The target is a bacterial glutaredoxin: MSEIRQALEQAIEDNKICLFVKGTKEMPRCGFSASVIEIFKQLDVPFTCVDILADPRLRPELVSISQWPTTPQIFLNGEFIGGGDIIREMFANGELRPMVEQALAS

The starting binder is a nanobody, numbered sequentially rather than by an antibody scheme: QVQLQESGGGLVQPGGSLRLSCAASGFTLDDYLMSWVRQAPGEGREWVSDISVKSGIIFYADSVKGRFTIARDNVKNTLYLLMDSLKSDDTAVYYCAREAPEGVEDDDDDDIHWGQGTQVTVSS

This is the structural model for those sequences.
Amino acid sequence: MSEIRQALEQAIEDNKICLFVKGTKEMPRCGFSASVIEIFKQLDVPFTCVDILADPRLRPELVSISQWPTTPQIFLNGEFIGGGDIIREMFANGELRPMVEQALAS
Amino acid sequence: QVQLQESGGGLVQPGGSLRLSCAASGFTLDDYLMSWVRQAPGEGREWVSDISVKSGIIFYADSVKGRFTIARDNVKNTLYLLMDSLKSDDTAVYYCAREAPEGVEDDDDDDIHWGQGTQVTVSS
């Protein structure tokens, strides 16, 4: 059993809001990651970022878990809900906040 | 060859306005997520706005929302940042960036293409 897969599954399980991004919350490395991080900051909720660039094994294992080929990846209550474009669209349409608030209340 | 050249920066008083331009060559703007990114001395980079033509989505950081406007002109292949109500906190070098497509980003030298930057200084 992969240590990397176990660590990713643990992060997804332990955090109501878990963002897999390029870079850190303080130093994003690309615009898609930067915008997703900023969106969750604007929602004013606690969230966790995991930097998939910290180890090259992280992305392939994450793709194996979510079946989603791109970064960033956003998980709420252990469920993959979308990538960068999806989150940006949901935020722009006003759909993201109620979904996040509901996830935090459960 | 991909090139991005920013212009329009300068010294401006608080409350003033500037328009930044980013002339693009070697690619068509509408195929990419395009960003304005700023960096003040000793600070990290801040993505202040982006535009995706594919989705039609425009994003603004909370720090500039309501004051900055991103726009593009496909005929001139030029990206703009219209900055109003400027504050001293807006002082930075502003970069135009062509983002890598979602999922192409690897773990080093990103496929992000950066311009050389244009200095904006807001000072009384």

All structures and binding outcomes here are computed predictions, not laboratory measurements.

The binder's Glu102, in CDR3, rests against the target's Phe32, Thr70 and Gly84 and hydrogen-bonds to the backbone of Gly84 and Asp85, despite Asp85's matching charge. Is aspartate in place of Glu102 an upgrade? No, it is a predicted downgrade. Asp102 stays near that negative charge but loses the packing and hydrogen bonds, probably because it is one carbon too short.

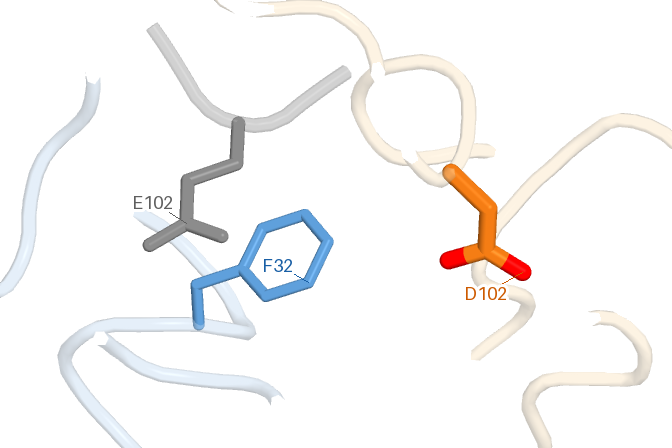
Aspartate (orange) in place of Glu102 (gray) near the target's Phe32 (blue), with the old binder laid onto the new pose. In every panel, a dashed line is a polar contact in that particular model; the description keeps to bonds found in a majority of the models.

Further along CDR3, Ile112 sits against the target's Cys30. Does leucine in place of Ile112 make the nanobody bind better? No, it is predicted to bind worse. Leu112 only grazes the target's Arg29 and Cys30. The two side chains are the same size, so the contact seems to depend on where they branch.

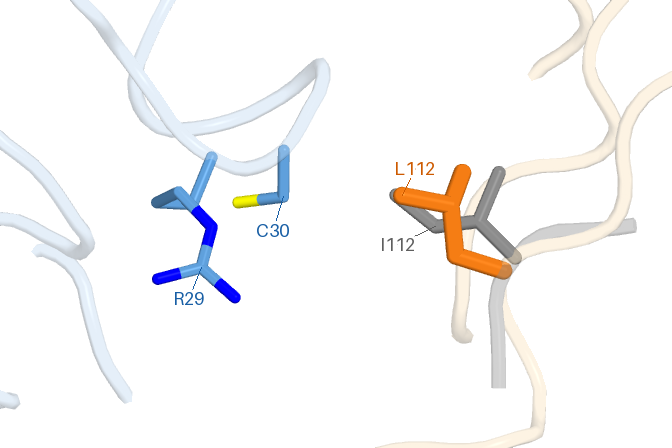
Leucine in place of Ile112, with the target's Arg29 and Cys30.

In CDR2, Ser52 just brushes the target's Arg88. Does a design with methionine in place of Ser52 retain, exceed or fall short of the parent sequence's binding? It exceeds it in the prediction and becomes the new parent sequence. Met52 lies against the target's Phe32, plausibly giving that ring a nonpolar partner that serine cannot supply. Elsewhere, the binder's Leu33 gains contact with target Gly31, and its Asp107 forms a salt bridge with target Arg59, while its Ile57 loses packing against target Arg88 and Ala92.

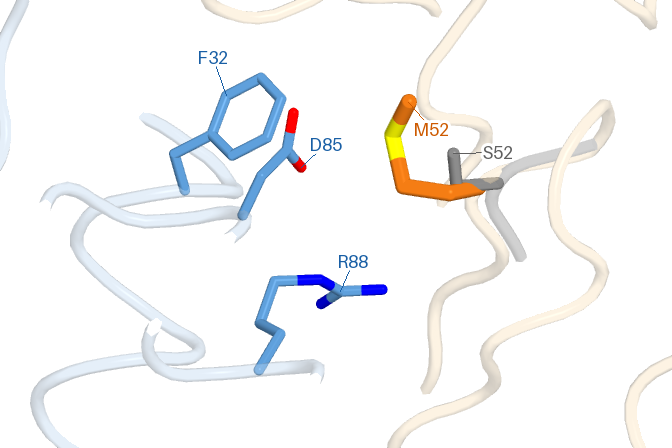
Methionine in place of Ser52, with the target's Phe32, Asp85 and Arg88.

The binder's Glu102 keeps its earlier contacts and now also presses against the target's negatively charged Asp85. Is methionine in place of Glu102 an upgrade? No, the model makes it a downgrade. Met102 still meets the target's Phe32, Thr70 and Asp85 but loses the hydrogen bonds to the backbone. Those bonds appear to be worth more than relief from charge repulsion.

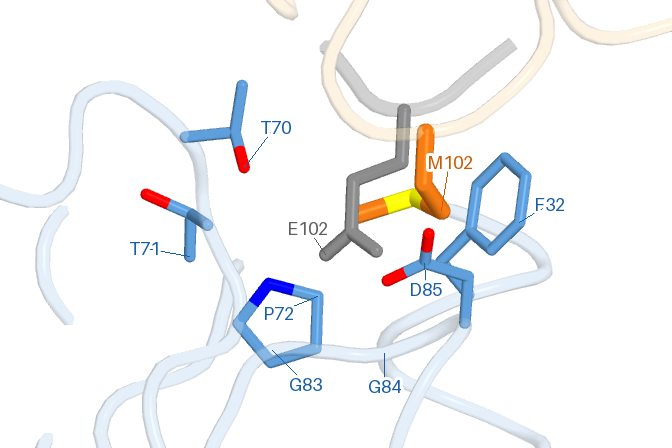
Methionine in place of Glu102, with target residues including Phe32, Thr70, Gly84 and Asp85.

Asp50, in CDR2, forms a salt bridge with the target's Arg88. Does phenylalanine in place of Asp50 improve binding? No, predicted binding is far worse, and the model cannot place the nanobody with confidence. A likely explanation is that the ring removes the arginine's charged partner while demanding much more room.

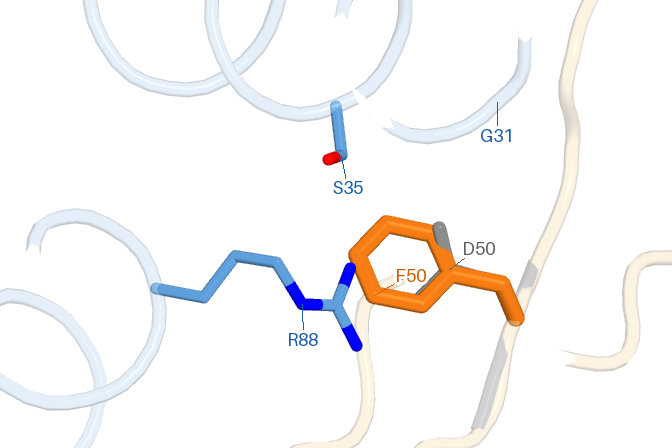
Phenylalanine in place of Asp50, laid onto the earlier design's pose beside the target's Gly31, Ser35 and Arg88.

Glu99, in CDR3, touches the target's Cys30 and hydrogen-bonds to the backbone of Gly31. Does glutamine in place of Glu99 match, beat or trail the parent sequence? It trails far behind in predicted binding. Gln99 keeps both interactions and adds the target's Phe32, though packing against target Glu38 and Asp85 thins elsewhere. These contacts do not explain so large a drop; the negative charge itself may matter.

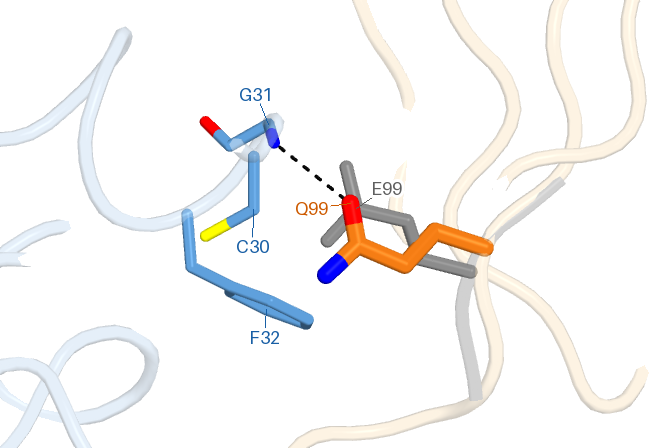
Glutamine in place of Glu99, with the target's Cys30, Gly31 and Phe32.

Gly103, also in CDR3, has only a glancing contact with the target's Thr70. Is aspartate in place of Gly103 an upgrade? No, the prediction is more of a sidegrade, and the mutation is not kept. Asp103 likewise skims Thr70, so the added side chain seems to find neither a partner nor an obstacle.

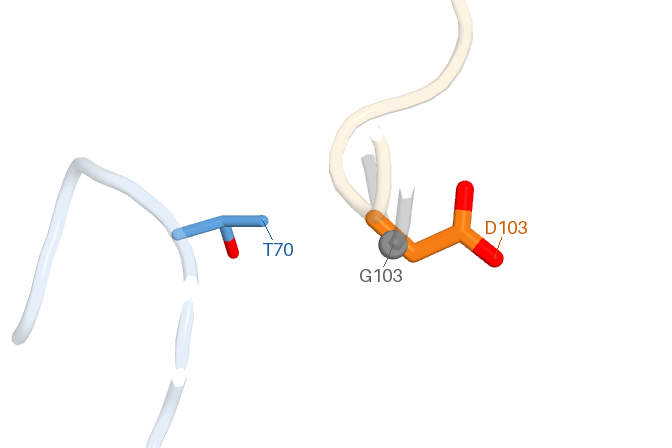
Aspartate in place of Gly103, with the target's Thr70.

The binder's Ile112 still leans on the target's Cys30. Does tyrosine in place of Ile112 strengthen binding? No, it is expected to bind far worse. Tyr112 hardly reaches the target's Phe32, and the nanobody shifts. Its Asp50 loses the salt bridge to target Arg88, and its Met52 moves from Phe32 to that arginine. The larger ring may not fit without displacing the rest of the interface.

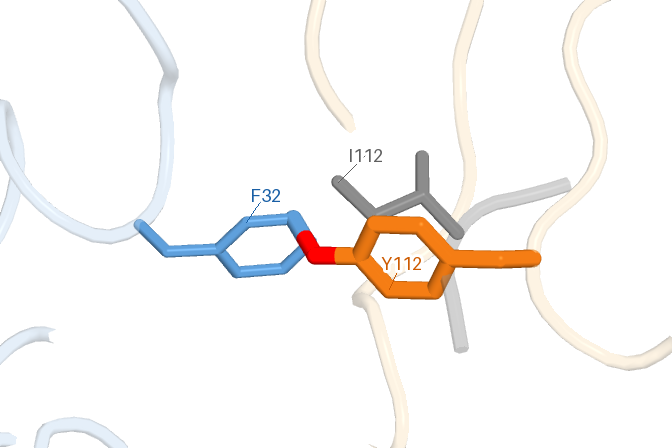
Tyrosine in place of Ile112 near the target's Phe32, with the old binder laid onto the new pose.

In the parent sequence, Asp50 pairs with the target's Arg88. Does glutamate in place of Asp50 retain, exceed or fall short of that design's binding? It falls short in the prediction. Glu50 touches the target's Gly31 and hydrogen-bonds to Ser35, but the salt bridge disappears, as does a backbone hydrogen bond between binder Ile57 and Arg88. Pairing with this arginine apparently takes a particular length as well as a negative charge.

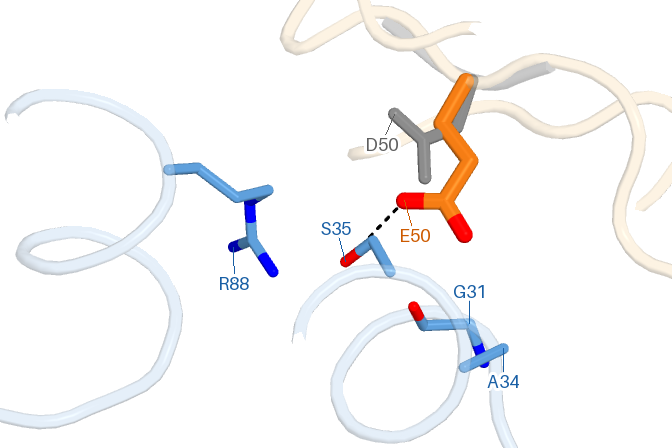
Glutamate in place of Asp50, with the target's Gly31, Ala34, Ser35 and Arg88.

The binder's Glu99 meets the target at Cys30 and through its hydrogen bond to Gly31. Is isoleucine in place of Glu99 an upgrade? No, it is a large predicted downgrade, and no reliable pose emerges. Isoleucine's side chain offers neither a charge nor a hydrogen bond. Taken with the glutamine design, this suggests that the site needs a carboxylate.

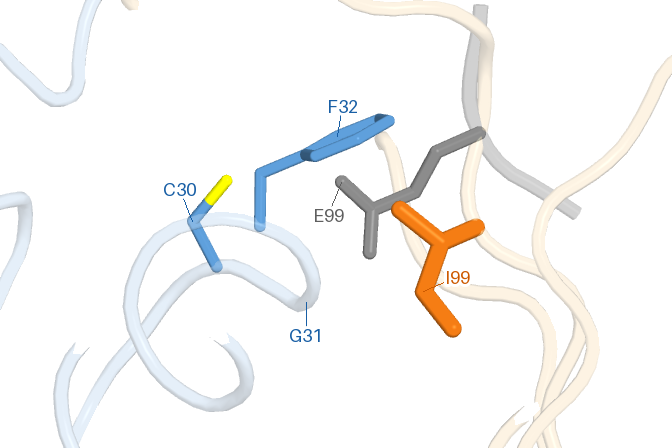
Isoleucine in place of Glu99, with the target's Cys30, Gly31 and Phe32.

Phe59, in CDR2, nestles among the target's helical residues Ser35, Glu38, Ile39, Gln42 and Phe91. Does tryptophan in place of Phe59 make the nanobody bind better? No, computed binding is far worse. Trp59 keeps only Ser35 and Glu38, and the binder's framework residues Tyr60 and Asp62 lose their backbone hydrogen bonds to target Gln42 and Glu38. The bigger ring probably seats poorly and disturbs its neighbors.

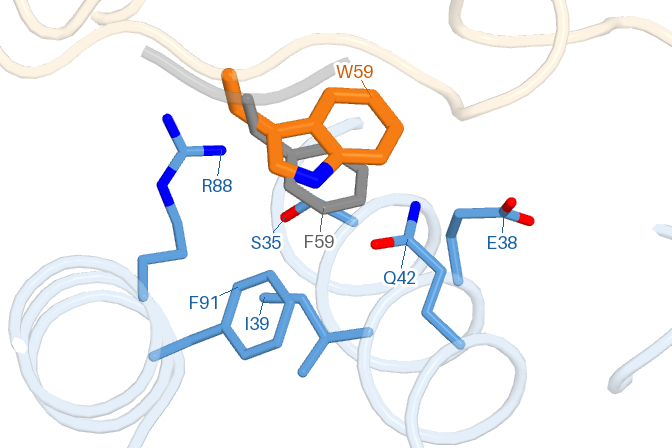
Tryptophan in place of Phe59, with the target's Ser35, Glu38, Ile39, Gln42, Arg88 and Phe91.

Leu33, in CDR1, lies against the target's Gly31 and Phe32. Does aspartate in place of Leu33 match, exceed or fall short of the parent sequence? It falls far short in predicted binding, and the nanobody's placement becomes uncertain. Putting a charge against a nonpolar patch likely means shedding water with little in return.

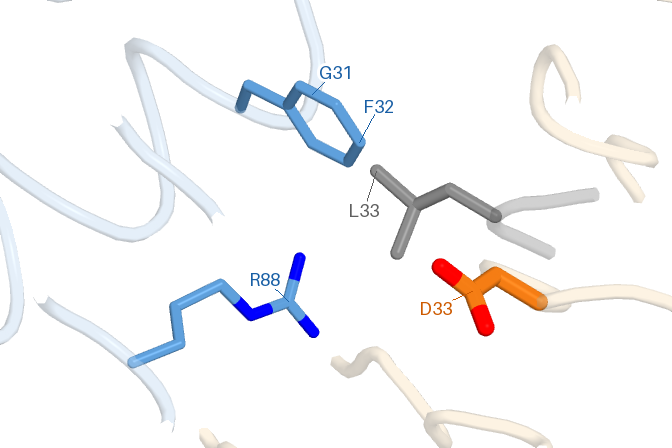
Aspartate in place of Leu33, with the target's Gly31, Phe32 and Arg88.

Starting from the same contacts with target Gly31 and Phe32, is threonine in place of Leu33 an upgrade? No, it is a computed downgrade. Thr33 holds on to Phe32 but not Gly31, and the binder's Met52 leaves Phe32 for the target's Asp85 and Arg88. A smaller, more polar side chain seems to cover this patch less well.

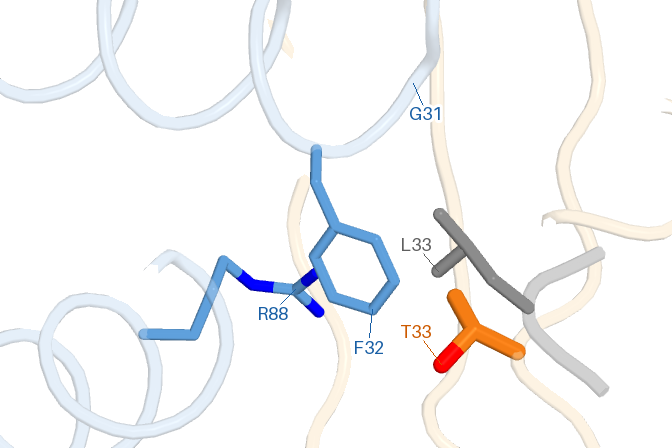
Threonine in place of Leu33, with the target's Gly31, Phe32 and Arg88.

The binder's Glu102 fits against the target's Phe32, Thr70, Gly84 and Asp85, hydrogen-bonding to the backbone of the latter two. Does tryptophan in place of Glu102 improve binding? No, the model expects it to bind far worse. Trp102 makes only faint contact with Phe32. The bulky ring presumably cannot occupy the glutamate's niche or replace its hydrogen bonds.

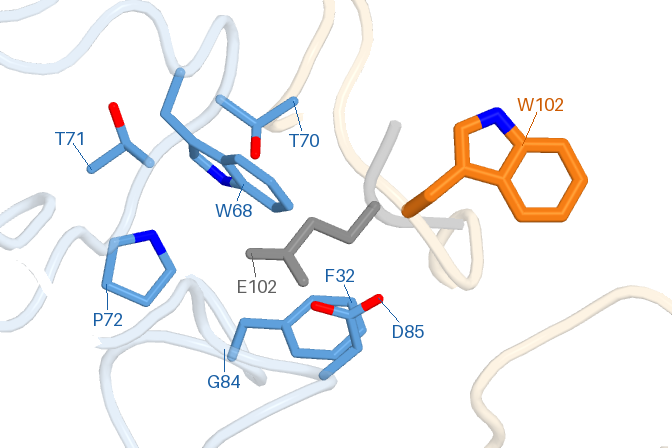
Tryptophan in place of Glu102, with target residues including Phe32, Trp68, Thr70, Gly84 and Asp85.

Back in CDR2, Met52 rests on the target's Phe32. Does valine in place of Met52 retain, exceed or fall short of the parent sequence's binding? It is predicted to exceed it, and this design becomes the parent sequence. Val52 keeps the Phe32 contact. The binder's Ile57 regains packing against target Arg88, its Glu102 trades target Thr70 for Trp68, and its Gly103 gains a backbone hydrogen bond to Thr70, although its Asp107 loses the salt bridge. A compact nonpolar side chain may cover Phe32 while letting nearby loops settle more favorably.

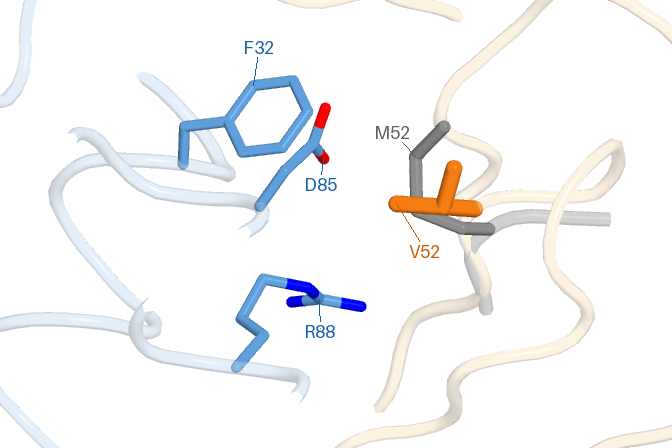
Valine in place of Met52, with the target's Phe32, Asp85 and Arg88.

Glu105, in CDR3, now only skims the target's Thr70. Is aspartate in place of Glu105 an upgrade? No, it is a predicted sidegrade and is not carried forward. Asp105 forms a salt bridge with the target's Arg59, and binder Glu102 gains a hydrogen bond to target Trp68. The contacts do not explain the unchanged result, though competition from water may limit their value.

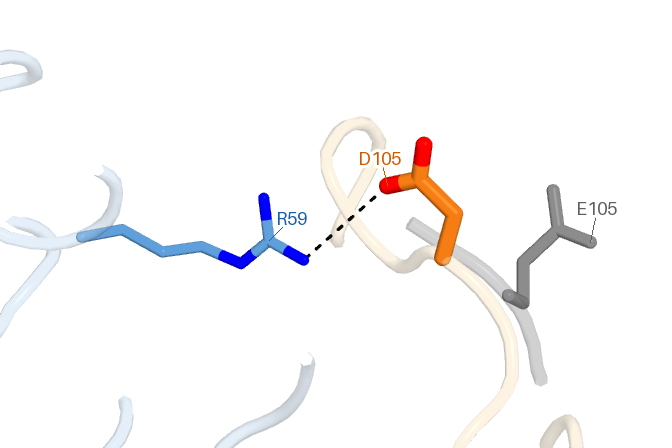
Aspartate in place of Glu105, with the target's Arg59.

The binder's Leu33 still covers the target's Gly31 and Phe32. Does phenylalanine in place of Leu33 strengthen binding? No, modelled binding is worse. The nanobody adopts a different pose, with Phe33 against the target's Pro28, Arg29, Cys30, Gly31 and Ala34. The ring may be too large for the original arrangement, and touching more residues does not appear to compensate.

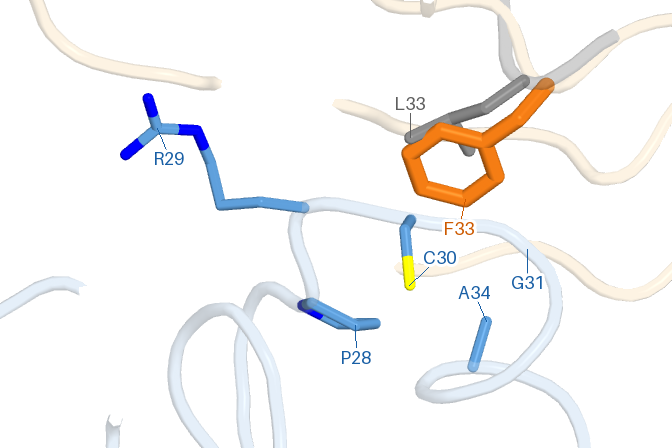
Phenylalanine in place of Leu33 near the target's Pro28, Arg29, Cys30, Gly31 and Ala34, with the old binder laid onto the new pose.

With leucine again starting on target Gly31 and Phe32, does glutamate in place of Leu33 match, beat or trail the parent sequence? Its predicted binding trails by a wide margin. Glu33 touches Phe32 and forms a salt bridge with the target's Lys22, but in a different pose. As with aspartate, a charge seems unwelcome where leucine sits.

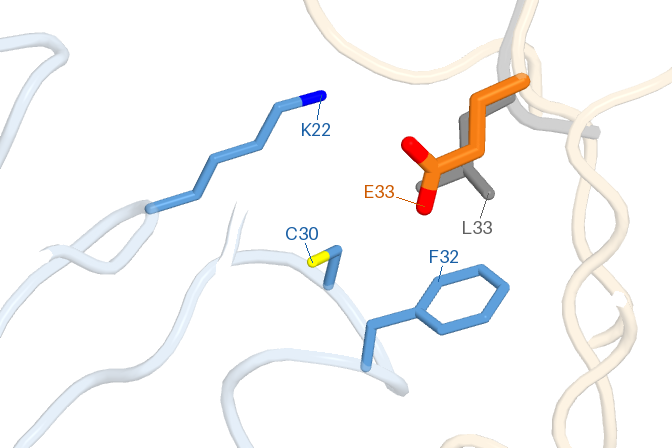
Glutamate in place of Leu33 near the target's Lys22, Cys30 and Phe32, with the old binder laid onto the new pose.

The binder's Phe59 remains tucked among the target's Ser35, Glu38, Ile39, Gln42 and Phe91. Is arginine in place of Phe59 an upgrade? No, it is a steep predicted downgrade, with no dependable pose to inspect. Arginine could in principle pair with Glu38, but it probably cannot replace a nonpolar ring against Ile39 and Phe91.

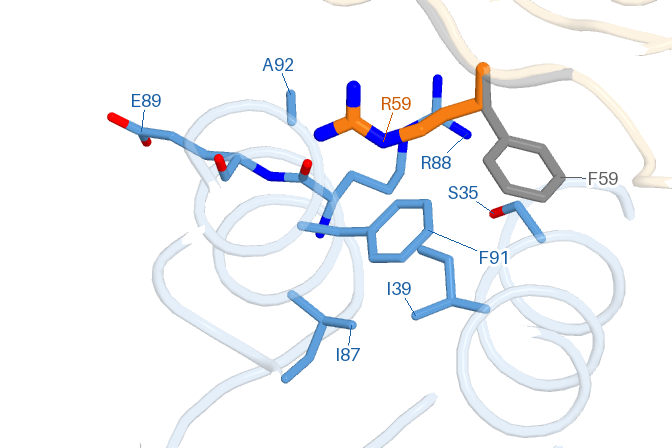
Arginine in place of Phe59, laid onto the earlier design's pose beside target residues including Ser35, Ile39, Arg88 and Phe91.

The best design overall differs from the start only by valine in place of Ser52. It is predicted to bind far better, with a confidently modelled interface, and its sequence is: QVQLQESGGGLVQPGGSLRLSCAASGFTLDDYLMSWVRQAPGEGREWVSDIVVKSGIIFYADSVKGRFTIARDNVKNTLYLLMDSLKSDDTAVYYCAREAPEGVEDDDDDDIHWGQGTQVTVSS

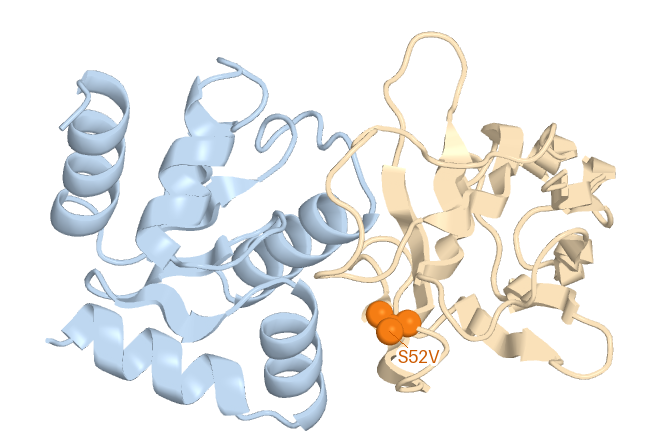
The whole final complex, with the target pale blue, the binder pale orange and valine in place of Ser52 shown as orange spheres.

The predictions favor a binder that meets the target's Gly31 and Phe32 with modestly sized nonpolar side chains: leucine at binder position 33, and valine ahead of methionine or serine at 52. They also favor isoleucine at 112 against the target's Cys30, and phenylalanine at 59 against its Ile39 and Phe91, with the neighboring framework hydrogen-bonded to target Glu38 and Gln42.

Acidic binder residues appear to supply the polar anchors: Asp50 for the target's Arg88, Glu99 for the backbone of its Gly31, and Glu102 for the backbone of its Gly84 and Asp85. Binder positions 103 and 105 accept aspartate without predicted gain. The changes to avoid are removing the anchors' charges, altering side-chain length at 50 or 102, putting an acid at 33 or arginine at 59, and introducing larger rings where the existing side chain already fits.